Antibody Fv variants against Imm1

The target was the immunity protein Imm1 from Streptomyces.

Target sequence: MSTASEVRSLSVCARWHDGLVADLERIAAEITAYVRALDESTTLRHHFRHADEEGGLWYIEAVPDRGELTVIKQAELTSAGQLHRYSWEHLEDEHGGLTDRAIDPEEDPLEAIPVEEFQRVWTR

Starting Fv, numbered sequentially along each chain: VH: EVQLVESGGGLVQPGGSLRLSCAASGFIGFIFPMNWVRQAPGKGLEWVSWIRILKGSIYYADSVKGRFTISRDNAKNSLSLQMNSLRDEDTAVYYCAREVYEPDGKPTEVWGQGTTVTVSS VL: DIQMTQSPSSVSASVGDRVTITCRASQGIYNYVAWYQQKPGKAPKFLIYAASRLASGVPSRFSGSGSGTDFTLTISSLQPEDFATYYCLQDYSSPDTFGGGTKVEIK

Modelled complex:
């Protein structure tokens, strides 16, 4: 999992495109449509929590997509209590953005959590 | 308005090689899954290979692993399938296909017309 | 690999008939099933995704149902353009796998 500084070195759209030169608005629209398709069509959901190095907490909703887990919602709760949410409705801002990499629960330091715990953070 | 056109099929001897191409128009880049699917004469569909460029994922059917290599050329907006060590059972029409997502999140798919590979002694 | 067992292999039907095609997965795959239509000499056409959702431009006489291991494609009133071969596909786990196909023929 990339550190917060590495995640913010490029926009979400540029990271999803792996640095290829492209129309960022068009790429953002395609990413939005893809994540929305997953959010609206998938019944199987996995939820995780991760503590970052700075005392913040990350909450993730991920869905299976062809054998990978793709993040469709991401909530970042800073140690100062600020909450930043990312989804197909809000891909990125000055504080971060929706992660572009498939997650691996066996290799990533993620703790599985019940949907109710994720929702308590997501709906604040 | 997205279109896909396959090319590169032909007649080849067992053990030979071919390189298929799938040219795309009506979009920029290959950020969503692109597929090769084949159909042997009189048979059903068989998925061959899948590539998700942005996330780096590449997958192959067991029947082609180690012999086929999927790759992309974003500058030419094209997908390729390098087929080595070809066998009689690789004889098929080869299609490329791409998922397309409408702004409301509903997917559809665009398929090419297919290109024929015949592996024959 | 997940196997998709499709039945029947063929069905003879008349225009106006209700046609039902089934697919069974070798393990639970939730709703990760798509359905395709293919006419001779043509590329497959995407019909149904997520077991029950219609792809863009697909007539409402097509419907899908099922979850877990058992899935069904239904054509509520067969039209002349619906005579084709139909395939299910699982996209839950790589490699993606198709069912063997069901040919819908004129009676």

All structures and binding effects were predicted by computation; none was measured experimentally.

Mutant 1. Heavy-chain P103Q was predicted to be harmless, ranking about level with the starting design. The proline in CDR-H3 had only grazed target A33 and R36, and the glutamine merely brushed target A29. Neither side chain appeared to contribute much, and the starting design remained the running best.

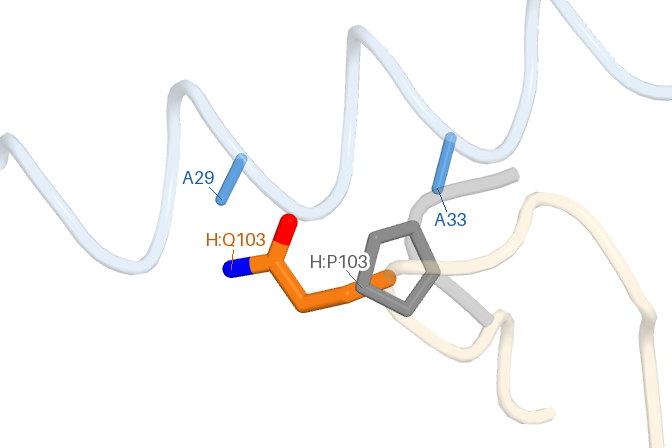
Heavy-chain P103Q beside target A29 and A33, with the old side chain in gray, the new one in orange and target residues in blue. Throughout, dashed lines are the polar contacts of just the one model drawn; some don't hold up in repeat predictions, and the text doesn't count them.

Mutant 2. Heavy-chain I31Q left predicted affinity about unchanged. This CDR-H1 position traded packing against target I27 for packing against target W16. Elsewhere, light-chain D96 settled against target R66, while hydrogen bonds from heavy-chain R52 and K55 to target Y34 and T70, respectively, disappeared. These changes may have offset one another, and the substitution was not kept.

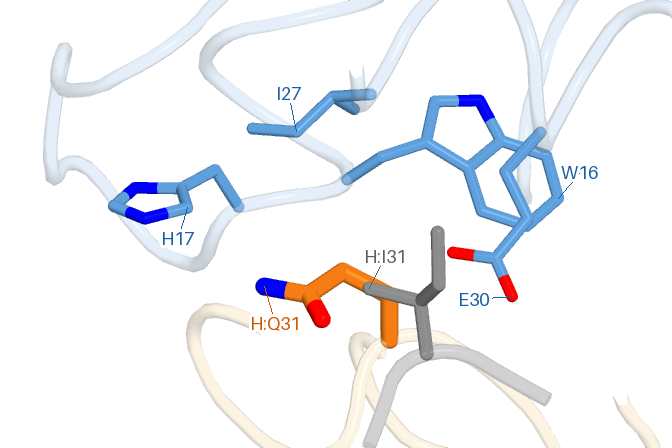
Heavy-chain I31Q with target W16, H17, I27 and E30.

Mutant 3. Light-chain D91W produced a large predicted gain. The aspartate in CDR-L3 had engaged the target only through a backbone-to-backbone hydrogen bond with R66. Tryptophan preserved that bond and added packing against target L38, while light-chain Y92 came to rest on target L44. Covering a leucine with a broad aromatic ring probably suited this site better than presenting a short, charged group. This mutant became the running best.

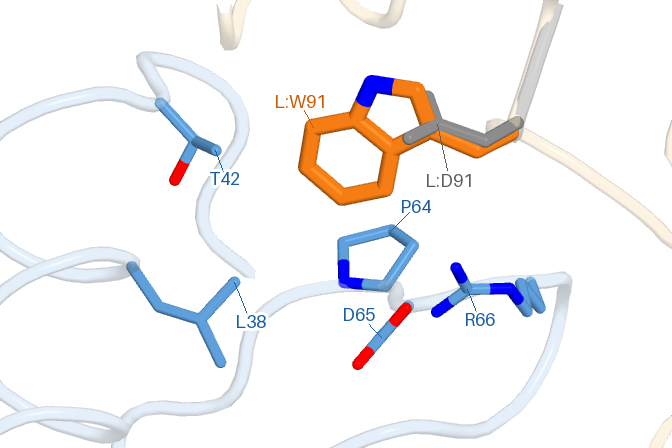
Light-chain D91W with target L38, T42, P64, D65 and R66.

Mutant 4. With light-chain W91S, predicted affinity fell sharply. Serine lost both the packing on target L38 and the backbone hydrogen bond, retaining only a glancing contact with target R66. A restored hydrogen bond between heavy-chain K55 and target T70 did not compensate. Serine was probably too small to fill the space, and tryptophan stayed.

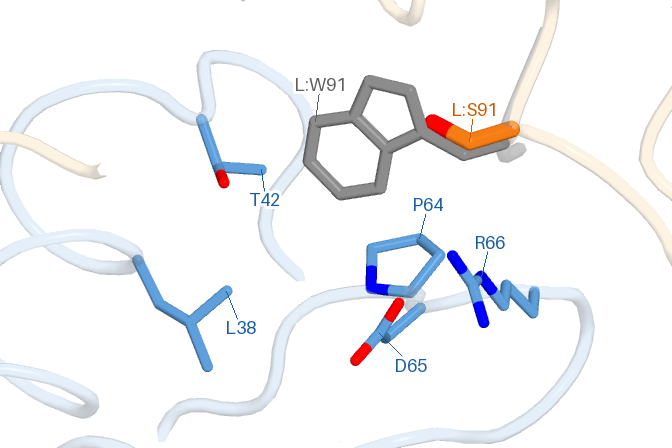
Light-chain W91S with target L38, T42, P64, D65 and R66.

Mutant 5. Heavy-chain L54F ranked about the same as the running best. Leucine in CDR-H2 had lain against target W16 and H17, whereas phenylalanine only skimmed target D100. Giving up that packing carried no clear cost, suggesting that it was not a major support of the interface. Leucine was retained.

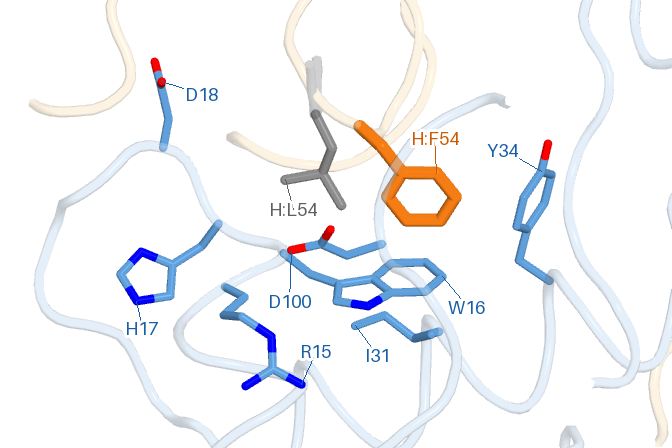
Heavy-chain L54F among target residues including W16, H17 and D100.

Mutant 6. Heavy-chain V100Y + light-chain W91D gave a large predicted loss. In CDR-H3, valine had made no persistent target contact, and tyrosine scarcely reached target E30. The light-chain aspartate kept the backbone bond to target R66 but gave up the packing on target L38. Reversing the substitution from mutant 3 was the likely main cause, although heavy-chain V100Y was never tested alone. Neither substitution was carried forward.

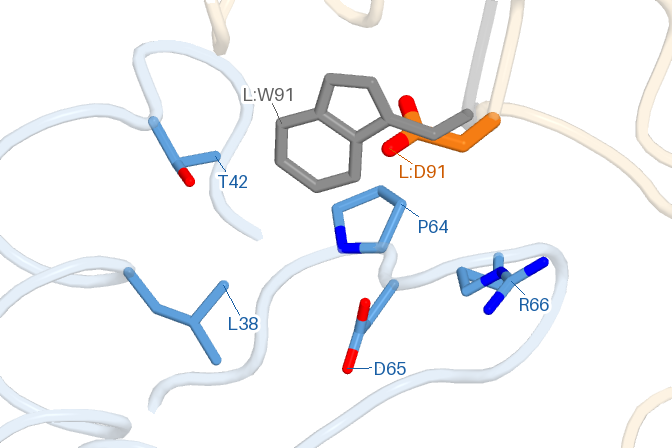
Light-chain W91D with target L38, T42, P64, D65 and R66.

Mutant 7. Heavy-chain E99Y was predicted to be very harmful. The CDR-H3 glutamate had formed a salt bridge with target R66, despite lying near the similarly charged target D65. Tyrosine found no lasting contact with the target. The attraction to arginine apparently mattered more than any repulsion from aspartate, and the running best kept its glutamate.

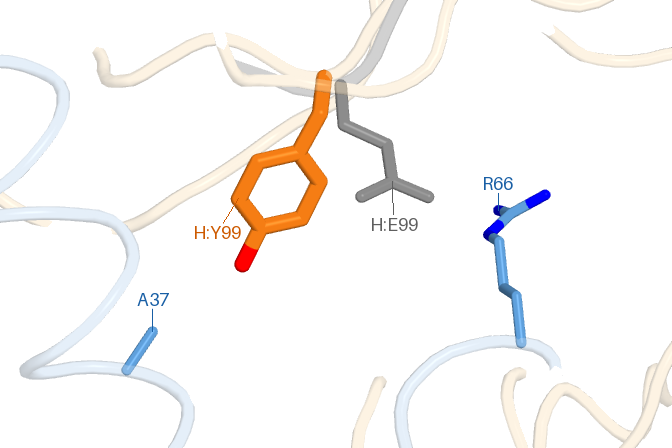
Heavy-chain E99Y with target A37 and R66.

Mutant 8. Predicted affinity increased with heavy-chain K55R + light-chain D96L. The CDR-H2 lysine had rested against target R101. Arginine, whose guanidinium group can donate hydrogen bonds in several directions, formed a salt bridge with target E68, hydrogen-bonded to target T70 and the backbone of target D100, and packed against target A102. In CDR-L3, leucine preserved the aspartate's packing on target R66 but lost its salt bridge. The new arginine network offered a plausible explanation, but neither substitution was isolated. Both entered the running best.

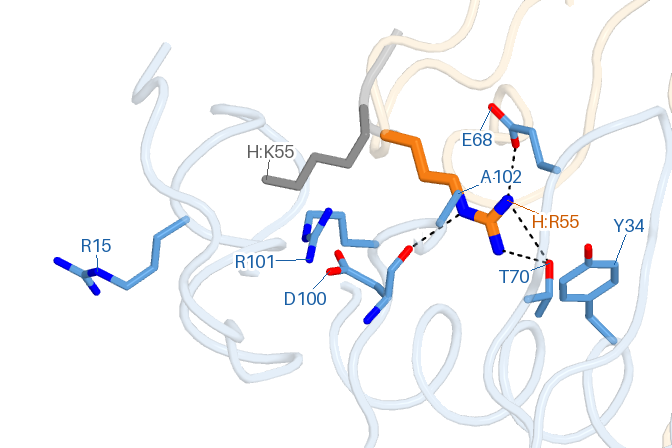
Heavy-chain K55R among target residues including E68, T70, D100, R101 and A102.

Mutant 9. Light-chain W91T ranked lower than the new running best. Threonine maintained the backbone bond to target R66 but lacked the tryptophan's packing against target L38 and D65. A loss with that bond intact again pointed to the value of the large ring. The substitution was set aside.

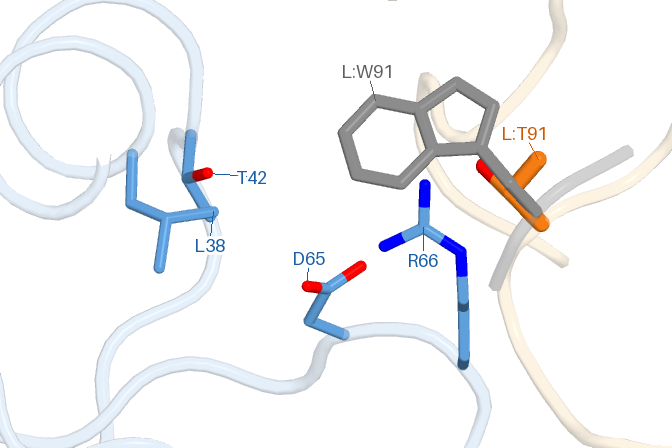
Light-chain W91T with target L38, T42, D65 and R66.

Mutant 10. Light-chain Y32S caused a steep decrease in predicted affinity. The CDR-L1 tyrosine had packed against target T42 and P64 and hydrogen-bonded to the backbone of that proline. Serine sustained no target contact. Light-chain W91 also lost its packing on target L38, and light-chain Y92 its backbone bond to target R66, suggesting that the tyrosine helped seat the neighboring loop. The running best was unchanged.

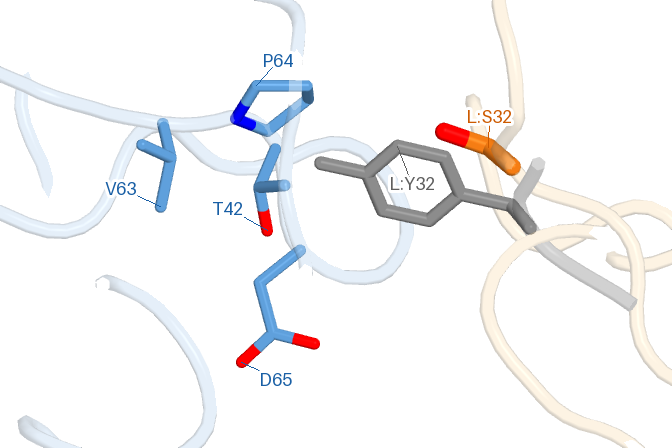
Light-chain Y32S with target T42, V63, P64 and D65.

Mutant 11. Light-chain Y32F ranked far lower than the running best. Phenylalanine still lay against target T42 and P64 but, lacking the hydroxyl, made no hydrogen bond to the proline's backbone. The same contacts of light-chain W91 and Y92 disappeared as in mutant 10. The ring alone therefore seemed insufficient, with the hydroxyl probably fixing the local geometry. Tyrosine was kept.

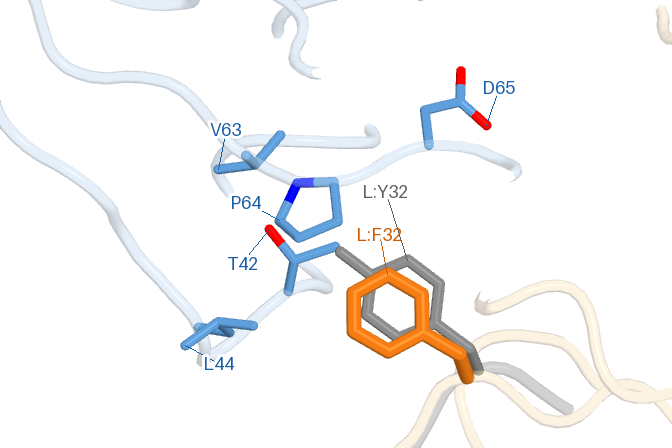
Light-chain Y32F with target T42, L44, V63, P64 and D65.

Mutant 12. Light-chain Y32A + W91D was predicted to be strongly harmful. Alanine lost the tyrosine's contacts with target T42 and P64. Aspartate held the backbone bond to target R66 without packing on target L38 or D65. The result agreed with the earlier mutants at both positions, though it could not apportion the loss between them. Both aromatic residues stayed in the running best.

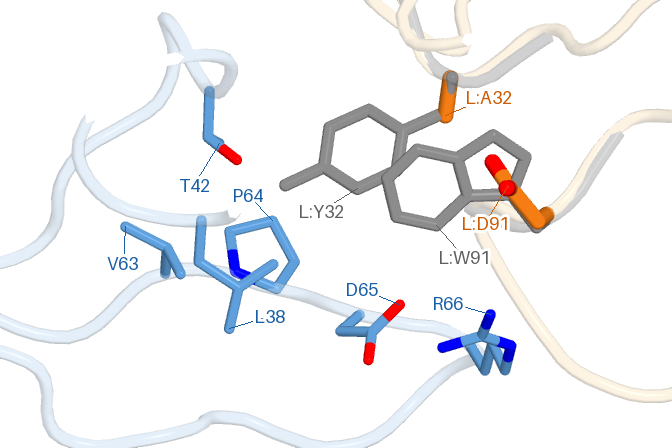
Light-chain Y32A + W91D with target L38, T42, V63, P64, D65 and R66.

Mutant 13. With heavy-chain I31V, predicted affinity rose. In the running best, this isoleucine had packed only against the target's own I31. Valine kept that contact, added packing on target E30 and Y34, and made a backbone hydrogen bond to target E30. Heavy-chain R52 also gained packing on target Y34, and heavy-chain L54 a backbone hydrogen bond to target H17. The shorter branched side chain may have let the loop sit closer to the target helix. This mutant became the running best.

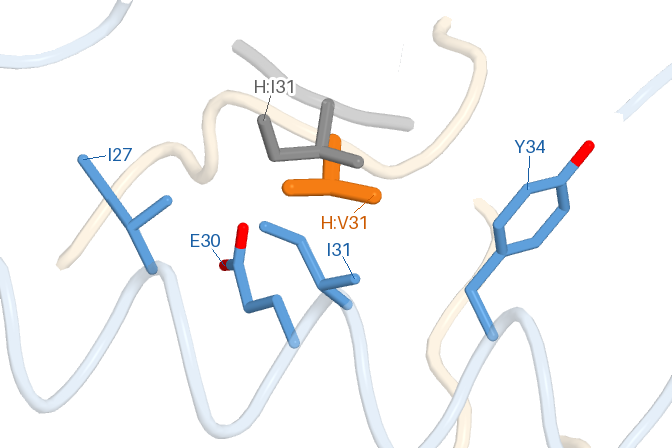
Heavy-chain I31V with target I27, E30, I31 and Y34.

Mutant 14. Light-chain Y49F was predicted to be neutral. Either ring at this framework position rested against target S41, so this hydroxyl appeared dispensable, unlike that of light-chain Y32. A new salt bridge between light-chain R53 and target E40 brought no clear advantage, and the substitution was not adopted.

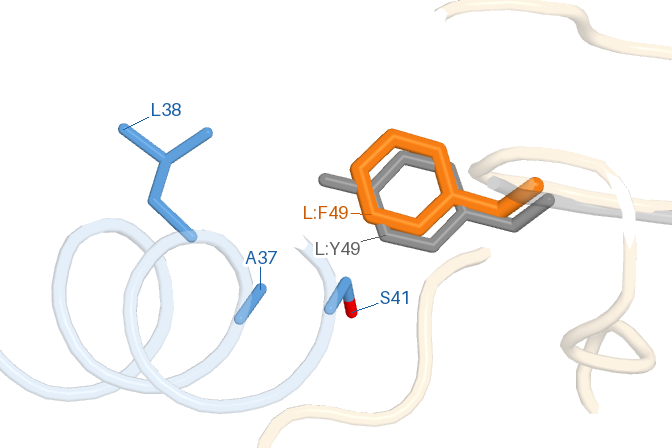
Light-chain Y49F with target A37, L38 and S41.

The best design overall was mutant 13, which carried heavy-chain I31V + K55R and light-chain D91W + D96L. It ranked far higher than the start, and its interface was predicted with confidence.

Final sequence: VH: EVQLVESGGGLVQPGGSLRLSCAASGFIGFVFPMNWVRQAPGKGLEWVSWIRILRGSIYYADSVKGRFTISRDNAKNSLSLQMNSLRDEDTAVYYCAREVYEPDGKPTEVWGQGTTVTVSS VL: DIQMTQSPSSVSASVGDRVTITCRASQGIYNYVAWYQQKPGKAPKFLIYAASRLASGVPSRFSGSGSGTDFTLTISSLQPEDFATYYCLQWYSSPLTFGGGTKVEIK

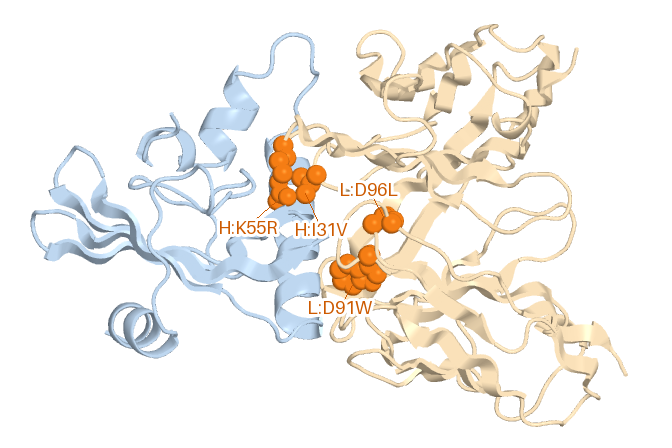
The whole final complex, with the target in pale blue, the Fv in pale orange and side chains that differ from the start as orange spheres.

Taken together, the predictions favored aromatic residues over the target surface formed by L38, T42 and P64. Light-chain position 91 did best with tryptophan, which reached target L38, and light-chain position 32 with tyrosine, whose hydroxyl could bond to the backbone of target P64. They also favored glutamate at heavy-chain position 99, paired with target R66. In the final model, that arginine was further enclosed by heavy-chain P33 and W50, light-chain W91 and L96, and backbone hydrogen bonds from CDR-L3.

Smaller predicted gains came from a compact valine at heavy-chain position 31, against target E30, I31 and Y34, and from arginine at heavy-chain position 55, near target E68 and T70, in combination with leucine at light-chain position 96. Heavy-chain positions 54 and 103 and light-chain position 49 tolerated the replacements tried. The predictions argued against small polar or acidic residues at light-chain position 91, against removing either the ring or just the hydroxyl of light-chain Y32, and against giving up the salt bridge between heavy-chain E99 and target R66.